Engineer: The target is a glycosyl hydrolase from Actinomycetota, possibly a single domain: MLAASPTSGTVLATTSAGLLMSQDEGTTWTSLAPPEVAVLAAWADEETIVTSSAAGRLATSSDAGQTWTLHPKSIGPAEALWAGRTSDGQLEIIASVNGRVISTTDAGRTTQTLVQ

The starting antibody Fv is: VH: EVQLQESGPSLVKPSQTLSLTCSVTGDLIYEPGASWIRKFPGNKLEYMGYITINGKTNYHPSLKSRISITRDTSKNQHYLQLSSVTTEDTATYYCANGQWAYWGEGTLVTVSA VL: DIVLTQSPATLSVTPGDSVSLSCRASQSVDYNLHWYQQKSHESPRLLIKYAFIRESGIPSRFSGSGSGTDFTLSINSVETEDFGMYFCQQDLSLPFTFGGGTKLEIK

Backbone model:
Amino acid sequence: MLAASPTSGTVLATTSAGLLMSQDEGTTWTSLAPPEVAVLAAWADEETIVTSSAAGRLATSSDAGQTWTLHPKSIGPAEALWAGRTSDGQLEIIASVNGRVISTTDAGRTTQTLVQ
Amino acid sequence: EVQLQESGPSLVKPSQTLSLTCSVTGDLIYEPGASWIRKFPGNKLEYMGYITINGKTNYHPSLKSRISITRDTSKNQHYLQLSSVTTEDTATYYCANGQWAYWGEGTLVTVSA
Amino acid sequence: DIVLTQSPATLSVTPGDSVSLSCRASQSVDYNLHWYQQKSHESPRLLIKYAFIRESGIPSRFSGSGSGTDFTLSINSVETEDFGMYFCQQDLSLPFTFGGGTKLEIK
């Protein structure tokens, strides 16, 4: 799975070798180490990464993958993940889970269904 | 597998600048940054600072006026400079990758006249 | 700065004993508490990350628990290679900090 930064050529890839990042459009790759194996990843901005494990636990980094916060409450096994910012700057995560579209602004502590 | 190795002088005189290099080799090319940590005599560990893959730095507030962490991505190297050293800066200096799962072997730096 | 207080300072045990090492934070660090082992003349080795996740290659006799301010590293049936220093470390709040360590030594 690939995720491109909205403002740079930086790309994330979830692979069997782990979460990888390229800053040169796929020419070279760096291994990142989120708290758990990431099956989905998304950029919210040039420094902010969100990952989801297979079990639906989210992790976030605000320093381009240098350090991470684990959010142990599962949102359920997601099929797709998007990250961005609300108008007041909060991290917003939108996921497709079991055929529903959900959103969270507290990294999965609470969720709101947008589309059933 | 990733290997990190510190290099630089083992003896530095007071008031000089301590300069160390962290070289990264192995499976992971272009690590997302280095953290620098030191261990004082008496087994006290101190976080010094880090540099992210985007080149942004964070420094321990007590060191902020004297520390610089930089990188050269083409060489897979990260650099620590600590200016105006005193004998209190005598420590074993480590570099570590971004998640602190891989550490260098450490290099003892003694600050002495 | 968040202070991490480790106790006890020293544990003297016989191989085969089970032990628990404590780390207490001066304010909540959520799950951002990590455990390292450092043997004489070696670099620190990451054992447990994010309070309870065992690092790859770490034996199952090591486990971690806790969240917020109170954390425990447990070693079930200590082996001779386990003697050395154990440190906790937090990376929720800058500056990142380490505990003072617990020395695990043979009785």
């Amino acid at each position: 799975m690939l995720a491109a930064s909205p403002t740079s050529g930086t790309v994330l890839a979830t692979t069997s070798a782990g979460l990888l990042m390229s800053q040169d459009e796929g020419t070279t790759w760096t291994s990142l180490a989120p708290p758990e194996v990431a099956v989905l990843a998304a950029w919210a901005d040039e420094e902010t990464i969100v990952t989801s494990s297979a079990a639906g636990r989210l992790a976030t980094s605000s320093d381009a993958g240098q350090t991470w916060t684990l959010h142990p409450k599962s949102i359920g096994p997601a099929e797709a993940l998007w990250a961005g910012r609300t108008s007041d700057g909060q991290l917003e995560i939108i996921a497709s889970v079991n055929g529903r579209v959900i959103s969270t602004t507290d990294a999965g502590r609470t969720t709101q269904t947008l589309v059933q | 597998e990733v290997q990190l190795q510190e290099s630089g002088p083992s003896l530095v005189k007071p008031s000089q600048t301590l300069s160390l290099t962290c070289s990264v080799t192995g499976d992971l090319i272009y690590e997302p940054g280095a953290s620098w940590i030191r261990k004082f005599p008496g087994n006290k560990l101190e976080y010094m600072g880090y540099i992210t893959i985007n080149g942004k730095t964070n420094y321990h507030p007590s060191l902020k006026s004297r520390i610089s962490i930089t990188r050269d991505t083409s060489k897979n190297q990260h650099y620590l400079q600590l200016s105006s050293v005193t004998t209190e800066d005598t420590a074993t200096y480590y570099c570590a990758n971004g998640q602190w799962a891989y550490w260098g072997e450490g290099t003892l730096v003694t600050v002495s006249a | 700065d968040i202070v991490l207080t480790q106790s006890p300072a020293t544990l003297s045990v016989t191989p085969g004993d089970s032990v628990s090492l404590s780390c207490r934070a001066s304010q909540s660090v959520d799950y951002n508490l990590h455990w390292y082992q450092q043997k004489s003349h070696e670099s620190p080795r990451l054992l447990i990350k994010y309070a309870f996740i065992r690092e790859s290659g770490i034996p199952s006799r090591f486990s971690g628990s806790g969240s917020g301010t109170d954390f425990t590293l447990s070693i079930n049936s200590v082996e001779t290679e386990d003697f050395g220093m154990y440190f906790c470390q937090q990376d929720l709040s800058l500056p990142f900090t380490f505990g003072g360590g617990t020395k695990l030594e043979i009785k």

Where do they meet?

Analyst: The site spans target strand residues L20, M21 and T67 to L70, and loop residues including Q23, W29 to S31, A33 to E36, E46, E47, S62 to A64, Q66 and P72. Numbering is sequential along each chain. Every structure and outcome here is a computed prediction, with nothing measured.

Engineer: The first trial is heavy-chain G33D+G98E. Both glycines graze target Q66. Is that a predicted gain, loss or neutral?

Analyst: A large loss. The model cannot place the variant with confidence. Two acidic side chains may crowd Q66 or strain the loops, but their effects cannot be separated. The start remains the baseline.

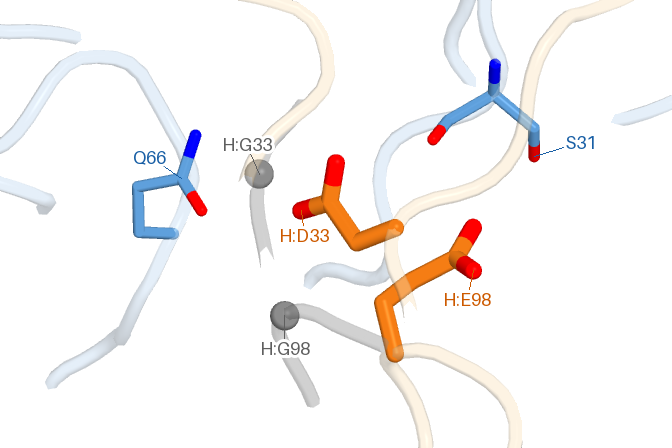
Heavy-chain G33D+G98E near target S31 and Q66, with old side chains gray, new ones orange and target residues blue. These views use one predicted model apiece and draw its polar contacts as dashes; some don't hold up in repeat predictions, and the text doesn't count them.

Engineer: Light-chain D30E changes a CDR-L1 residue with no steady target contact. Is it a help, a hindrance or neither?

Analyst: Neither, in the prediction. The longer acid only brushes target T69 and R109, probably too lightly to matter. The baseline stands.

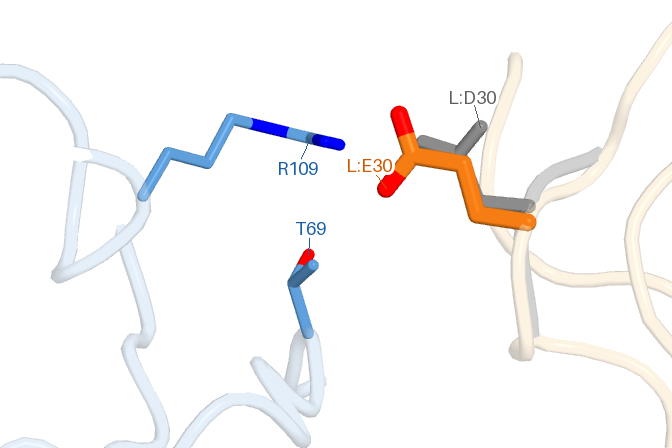
Light-chain D30E with target T69 and R109.

Engineer: In heavy-chain E31Y+Q99L, E31 skims target T30 and Q99 rests against target A33. What is your verdict?

Analyst: Neutral; predicted binding is flat. Y31 still skims T30, while L99 lies against target L32 and A33. That extra nonpolar contact brings the pair no evident benefit, and neither is kept.

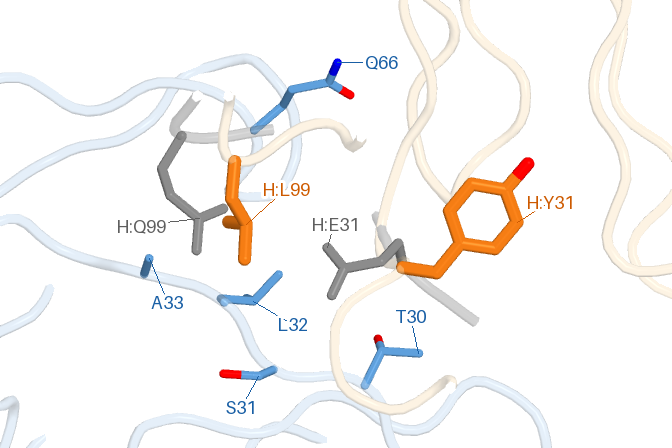
Heavy-chain E31Y+Q99L with target T30 to A33 and Q66.

Engineer: Next is heavy-chain Y50F + light-chain F52R. Y50 hydrogen-bonds to target D63 and leans on Q66; F52 covers target L70. Gain, loss or neutral?

Analyst: A predicted loss, so both are dropped. F50 keeps Q66 but lacks the hydroxyl for D63, and charged R52 leaves the greasy L70. Either could be responsible.

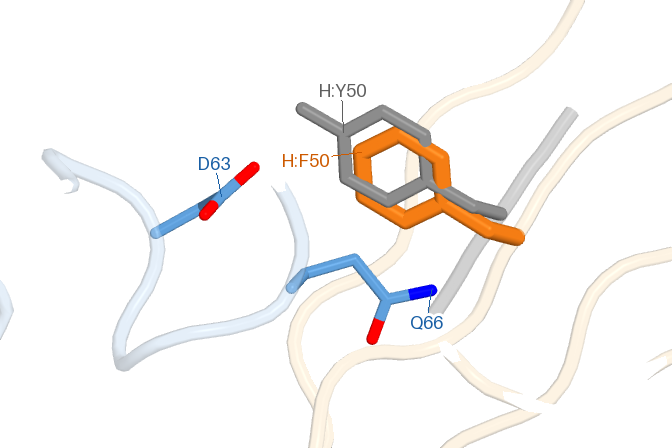
Heavy-chain Y50F with target D63 and Q66.

Engineer: Heavy-chain L28, in CDR-H1, has no steady target contact. Does L28V help, hinder or neither?

Analyst: Neither, by the model. Valine makes no lasting contact either, which probably explains it. The baseline is unchanged.

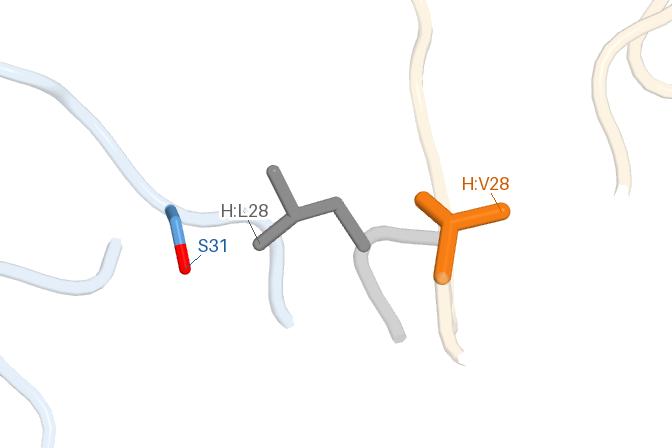
Heavy-chain L28V with target S31.

Engineer: What verdict for heavy-chain Y30T+G98L? Y30 lightly touches target T30, and G98 grazes Q66.

Analyst: Unfavourable; predicted binding goes down. The threonine only brushes target W29 to S31. L98 settles against Q66, while heavy-chain Y50 loses its hold there. Leucine may displace a useful contact, though removing the Y30 ring could also matter. Neither stays.

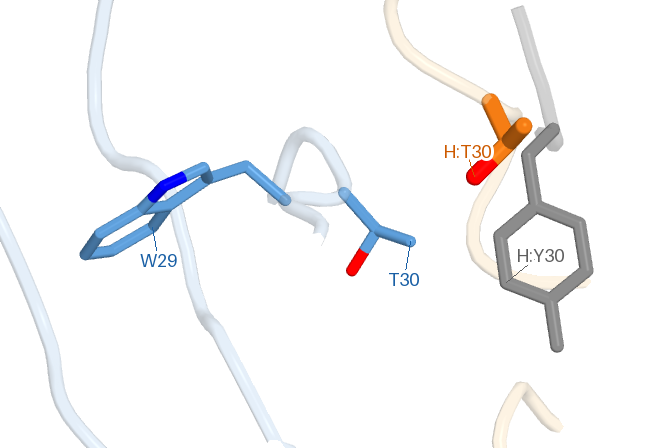
Heavy-chain Y30T with target W29 and T30, the old binder overlaid on the new pose.

Engineer: In heavy-chain I29R+P32G, I29 skims target W29 and T30, and P32 skims T30 to L32 and Q66. How do you label it?

Analyst: A predicted gain, and the new baseline. R29 lies against target W29 and forms a backbone-to-backbone hydrogen bond with S31. G32 only brushes T30, and heavy-chain G98 gains a backbone hydrogen bond to Q66. Replacing rigid proline may let CDR-H1 align with the target backbone, but the credit belongs to the pair.

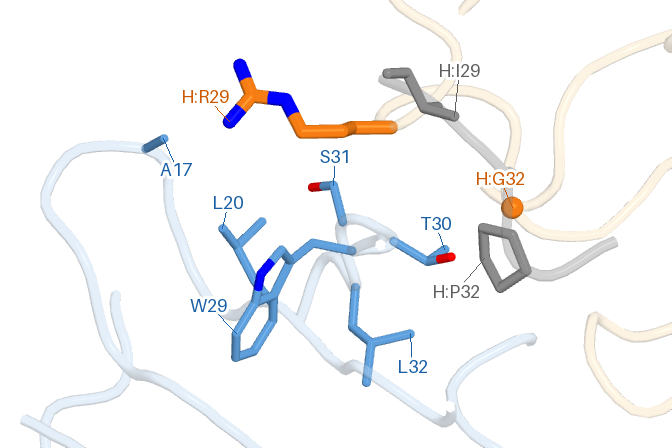
Heavy-chain I29R+P32G with target A17, L20 and W29 to L32.

Engineer: For light-chain Y50F+I53M, Y50 sits against target P35 and W68, and I53 against P35. Help, hindrance or neither?

Analyst: Neither is predicted, so the baseline holds. F50 keeps both contacts, suggesting the ring matters more than its hydroxyl. M53 touches P35 and E36. Elsewhere, heavy-chain N54 gains packing against target E47, and the G98 hydrogen bond disappears.

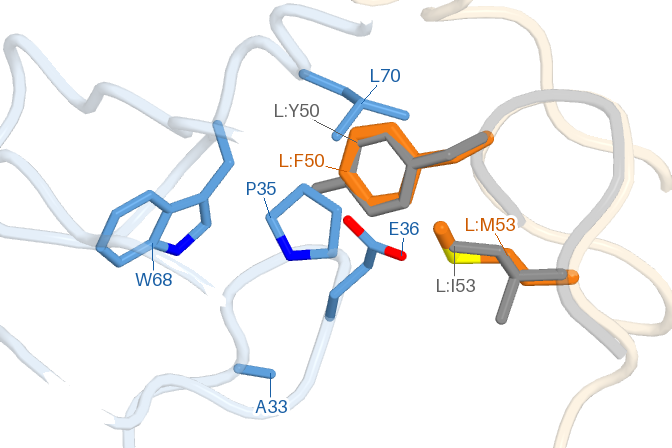
Light-chain Y50F+I53M with target A33, P35, E36, W68 and L70.

Engineer: What about heavy-chain Y30F+G33R? Y30 now rests on target S31, and G33 grazes Q66.

Analyst: Unfavourable; modelled binding falls, and the pair is dropped. F30 keeps S31. R33 makes a backbone hydrogen bond to Q66, and heavy-chain T52 and Q99 also engage it. However, heavy-chain Y50 and G98 lose Q66, and N54 loses its hydrogen bond to target E47. Arginine's bulk may rearrange this area.

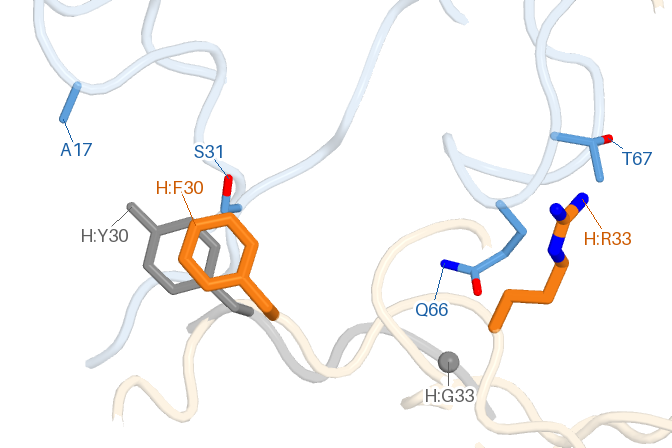
Heavy-chain Y30F+G33R with target A17, S31, Q66 and T67.

Engineer: Heavy-chain R29 lies against target W29 and pairs with the S31 backbone. Is R29K a gain, loss or neutral?

Analyst: Neutral, as computed. Lysine shifts to target T30 but keeps the backbone bond, so that bond does not appear to need arginine. R29 stays.

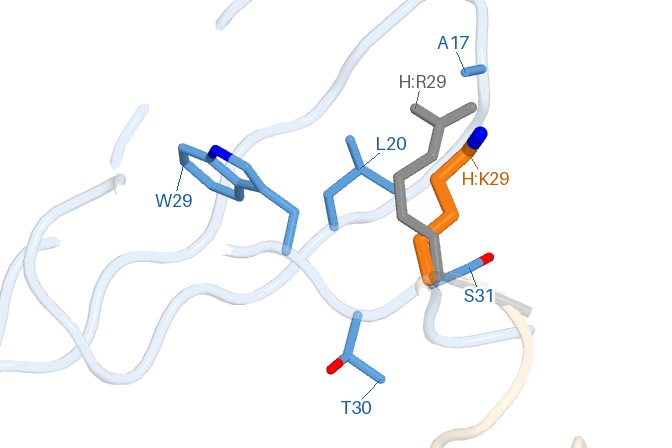
Heavy-chain R29K with target A17, L20 and W29 to S31.

Engineer: Heavy-chain N58, in CDR-H2, makes no steady target contact. Does N58Y help, hinder or neither?

Analyst: It helps in the prediction and becomes the baseline. Tyrosine reaches target D63, and heavy-chain W100 picks up T67, although heavy-chain K56 loses its salt bridge to E47. The larger ring probably covers surface that asparagine cannot reach.

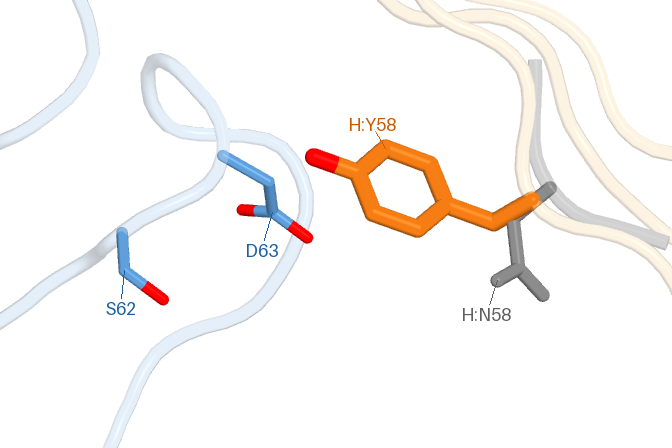
Heavy-chain N58Y with target S62 and D63.

Engineer: Heavy-chain Q99 now hydrogen-bonds to the target S31 backbone and rests against A33. Your verdict on Q99I?

Analyst: Unfavourable; predicted binding drops, so Q99 stays. Isoleucine holds neither contact. Since leucine was tolerated in an earlier pair, branching near the backbone may matter more than the missing amide.

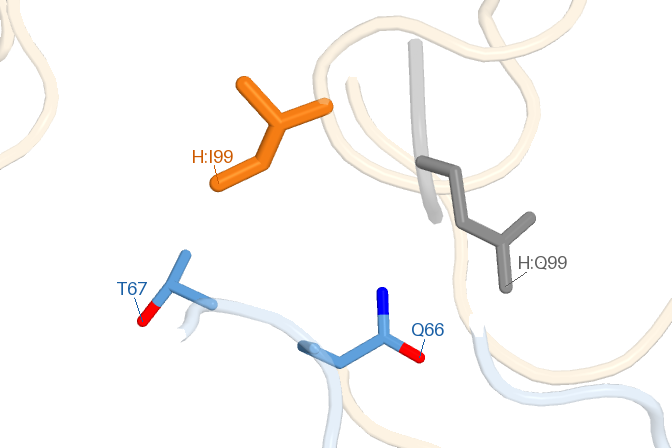
Heavy-chain Q99I with target Q66 and T67, the old binder overlaid on the new pose.

Engineer: Take heavy-chain N54K + light-chain Y50I. N54 hydrogen-bonds to target Q23, E47 and the E46 backbone; Y50 lies against P35 and W68. Gain, loss or neutral?

Analyst: A large predicted loss, leaving the baseline in place. K54 keeps the E46 bond and touches target W43 and A64, but gives up Q23 and E47. I50 keeps P35 and trades W68 for L70. A compact amide and a flat ring probably fit better, though their shares are unknown.

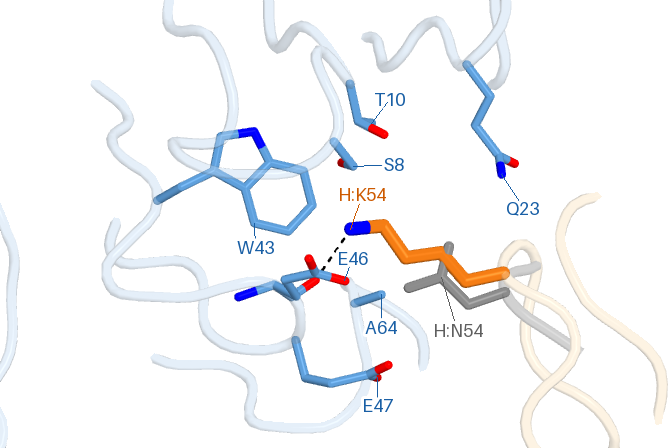
Heavy-chain N54K with target S8, T10, Q23, W43, E46, E47 and A64.

Engineer: In heavy-chain S35L + light-chain F52N, S35 brushes target Q66 and F52 covers L70. Help, hindrance or neither?

Analyst: A hindrance, by the model, so neither is kept. L35 still only brushes Q66, and N52 leaves L70. Light-chain Y50 loses W68, light-chain I53 loses P35, and heavy-chain W100 loses T67. Both polar replacements of F52 abandon L70, suggesting it prefers a hydrophobic partner, but neither is tested alone.

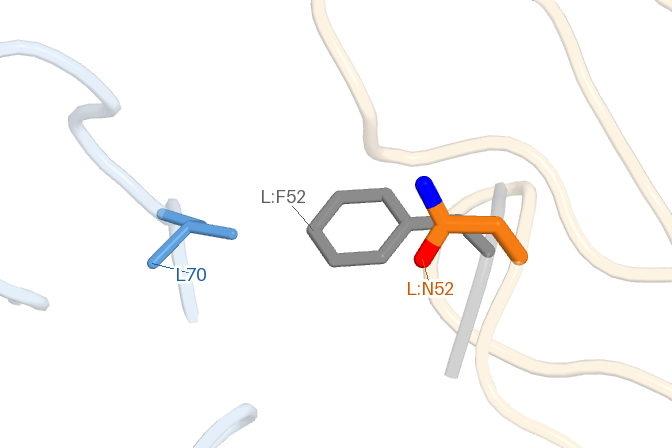
Light-chain F52N with target L70.

Engineer: What verdict for heavy-chain Y30F+G98N? Y30 rests on target S31, and G98 makes a backbone hydrogen bond to Q66.

Analyst: Favourable; predicted binding goes up, and this becomes the baseline. F30 keeps S31, while N98 has no steady target contact. Heavy-chain T52 gains Q66 and W100 loses T67. These contacts do not explain the gain. Y30F also appears in a losing pair, so it cannot take the credit alone.

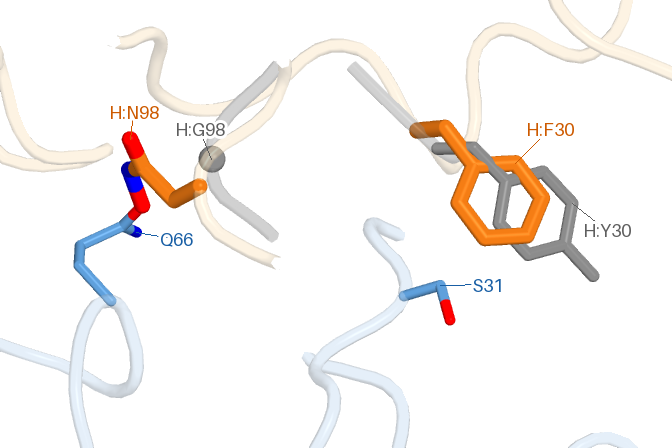
Heavy-chain Y30F+G98N with target S31 and Q66.

Engineer: In heavy-chain A34P+Q99G, A34 has no steady target contact and Q99 rests against target A33. How do you label it?

Analyst: A predicted loss, and both are dropped. P34 makes no lasting contact, and G99 hardly reaches A33. Heavy-chain R29 regains W29, but heavy-chain Y50 and Y58 stop packing against D63, and T52 loses Q66. Altered backbone flexibility may shift the loops.

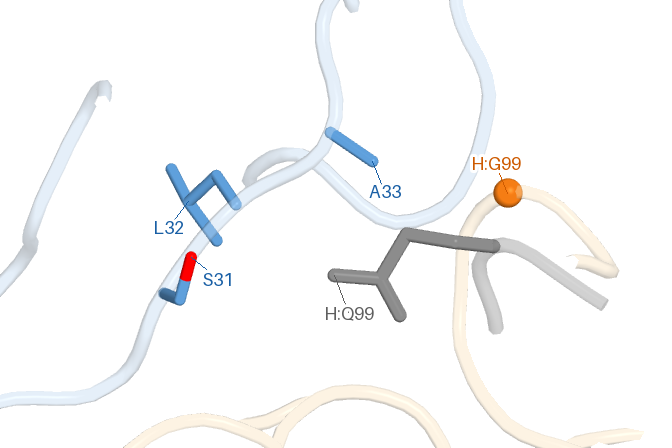
Heavy-chain Q99G with target S31, L32 and A33.

Engineer: Which design is best overall?

Analyst: The one carrying heavy-chain I29R+Y30F+P32G+N58Y+G98N. It is predicted to bind far better than the start, with a confidently modelled interface. Its sequence is: VH: EVQLQESGPSLVKPSQTLSLTCSVTGDLRFEGGASWIRKFPGNKLEYMGYITINGKTYYHPSLKSRISITRDTSKNQHYLQLSSVTTEDTATYYCANNQWAYWGEGTLVTVSA VL: DIVLTQSPATLSVTPGDSVSLSCRASQSVDYNLHWYQQKSHESPRLLIKYAFIRESGIPSRFSGSGSGTDFTLSINSVETEDFGMYFCQQDLSLPFTFGGGTKLEIK

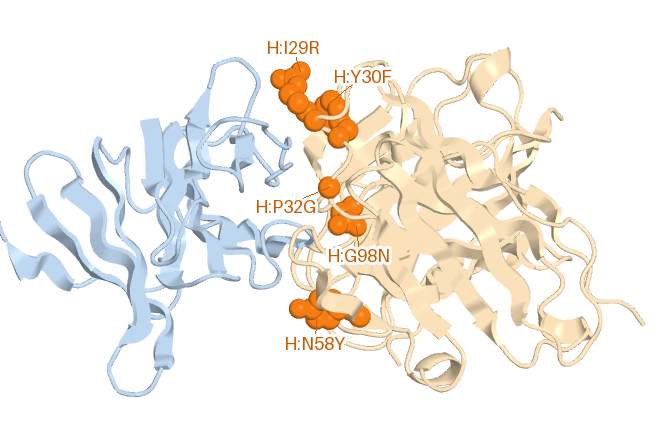
The final complex, with the target pale blue, the binder pale orange and side chains that differ from the start as orange spheres.

Engineer: What does this target want from a binder?

Analyst: On the heavy chain, the predictions favor a CDR-H1 that pairs its backbone with target S31, with arginine or lysine at 29, an aromatic at 30 and glycine at 32. Around target D63 and Q66 they favor Y50 with its hydroxyl, T52 and Y58. I53 covers target M21, Q23 and T30, while N54 supplies an amide for Q23, E46 and E47. Position 99 needs to reach A33, as glutamine does.

On the light chain, they favor a ring at 50 against target P35 and W68, and hydrophobic residues at 52 and 53 for L70 and P35. Y31 on target P72, N32 bonded to the W68 backbone and F96 on T67 complete the interface, though they go untested.

The predictions disfavor heavy-chain Q99I. Less certainly, since the evidence comes from pairs, they argue against charged residues at heavy-chain 33, glutamate or leucine at 98, lysine at 54, and polar residues at light-chain 52.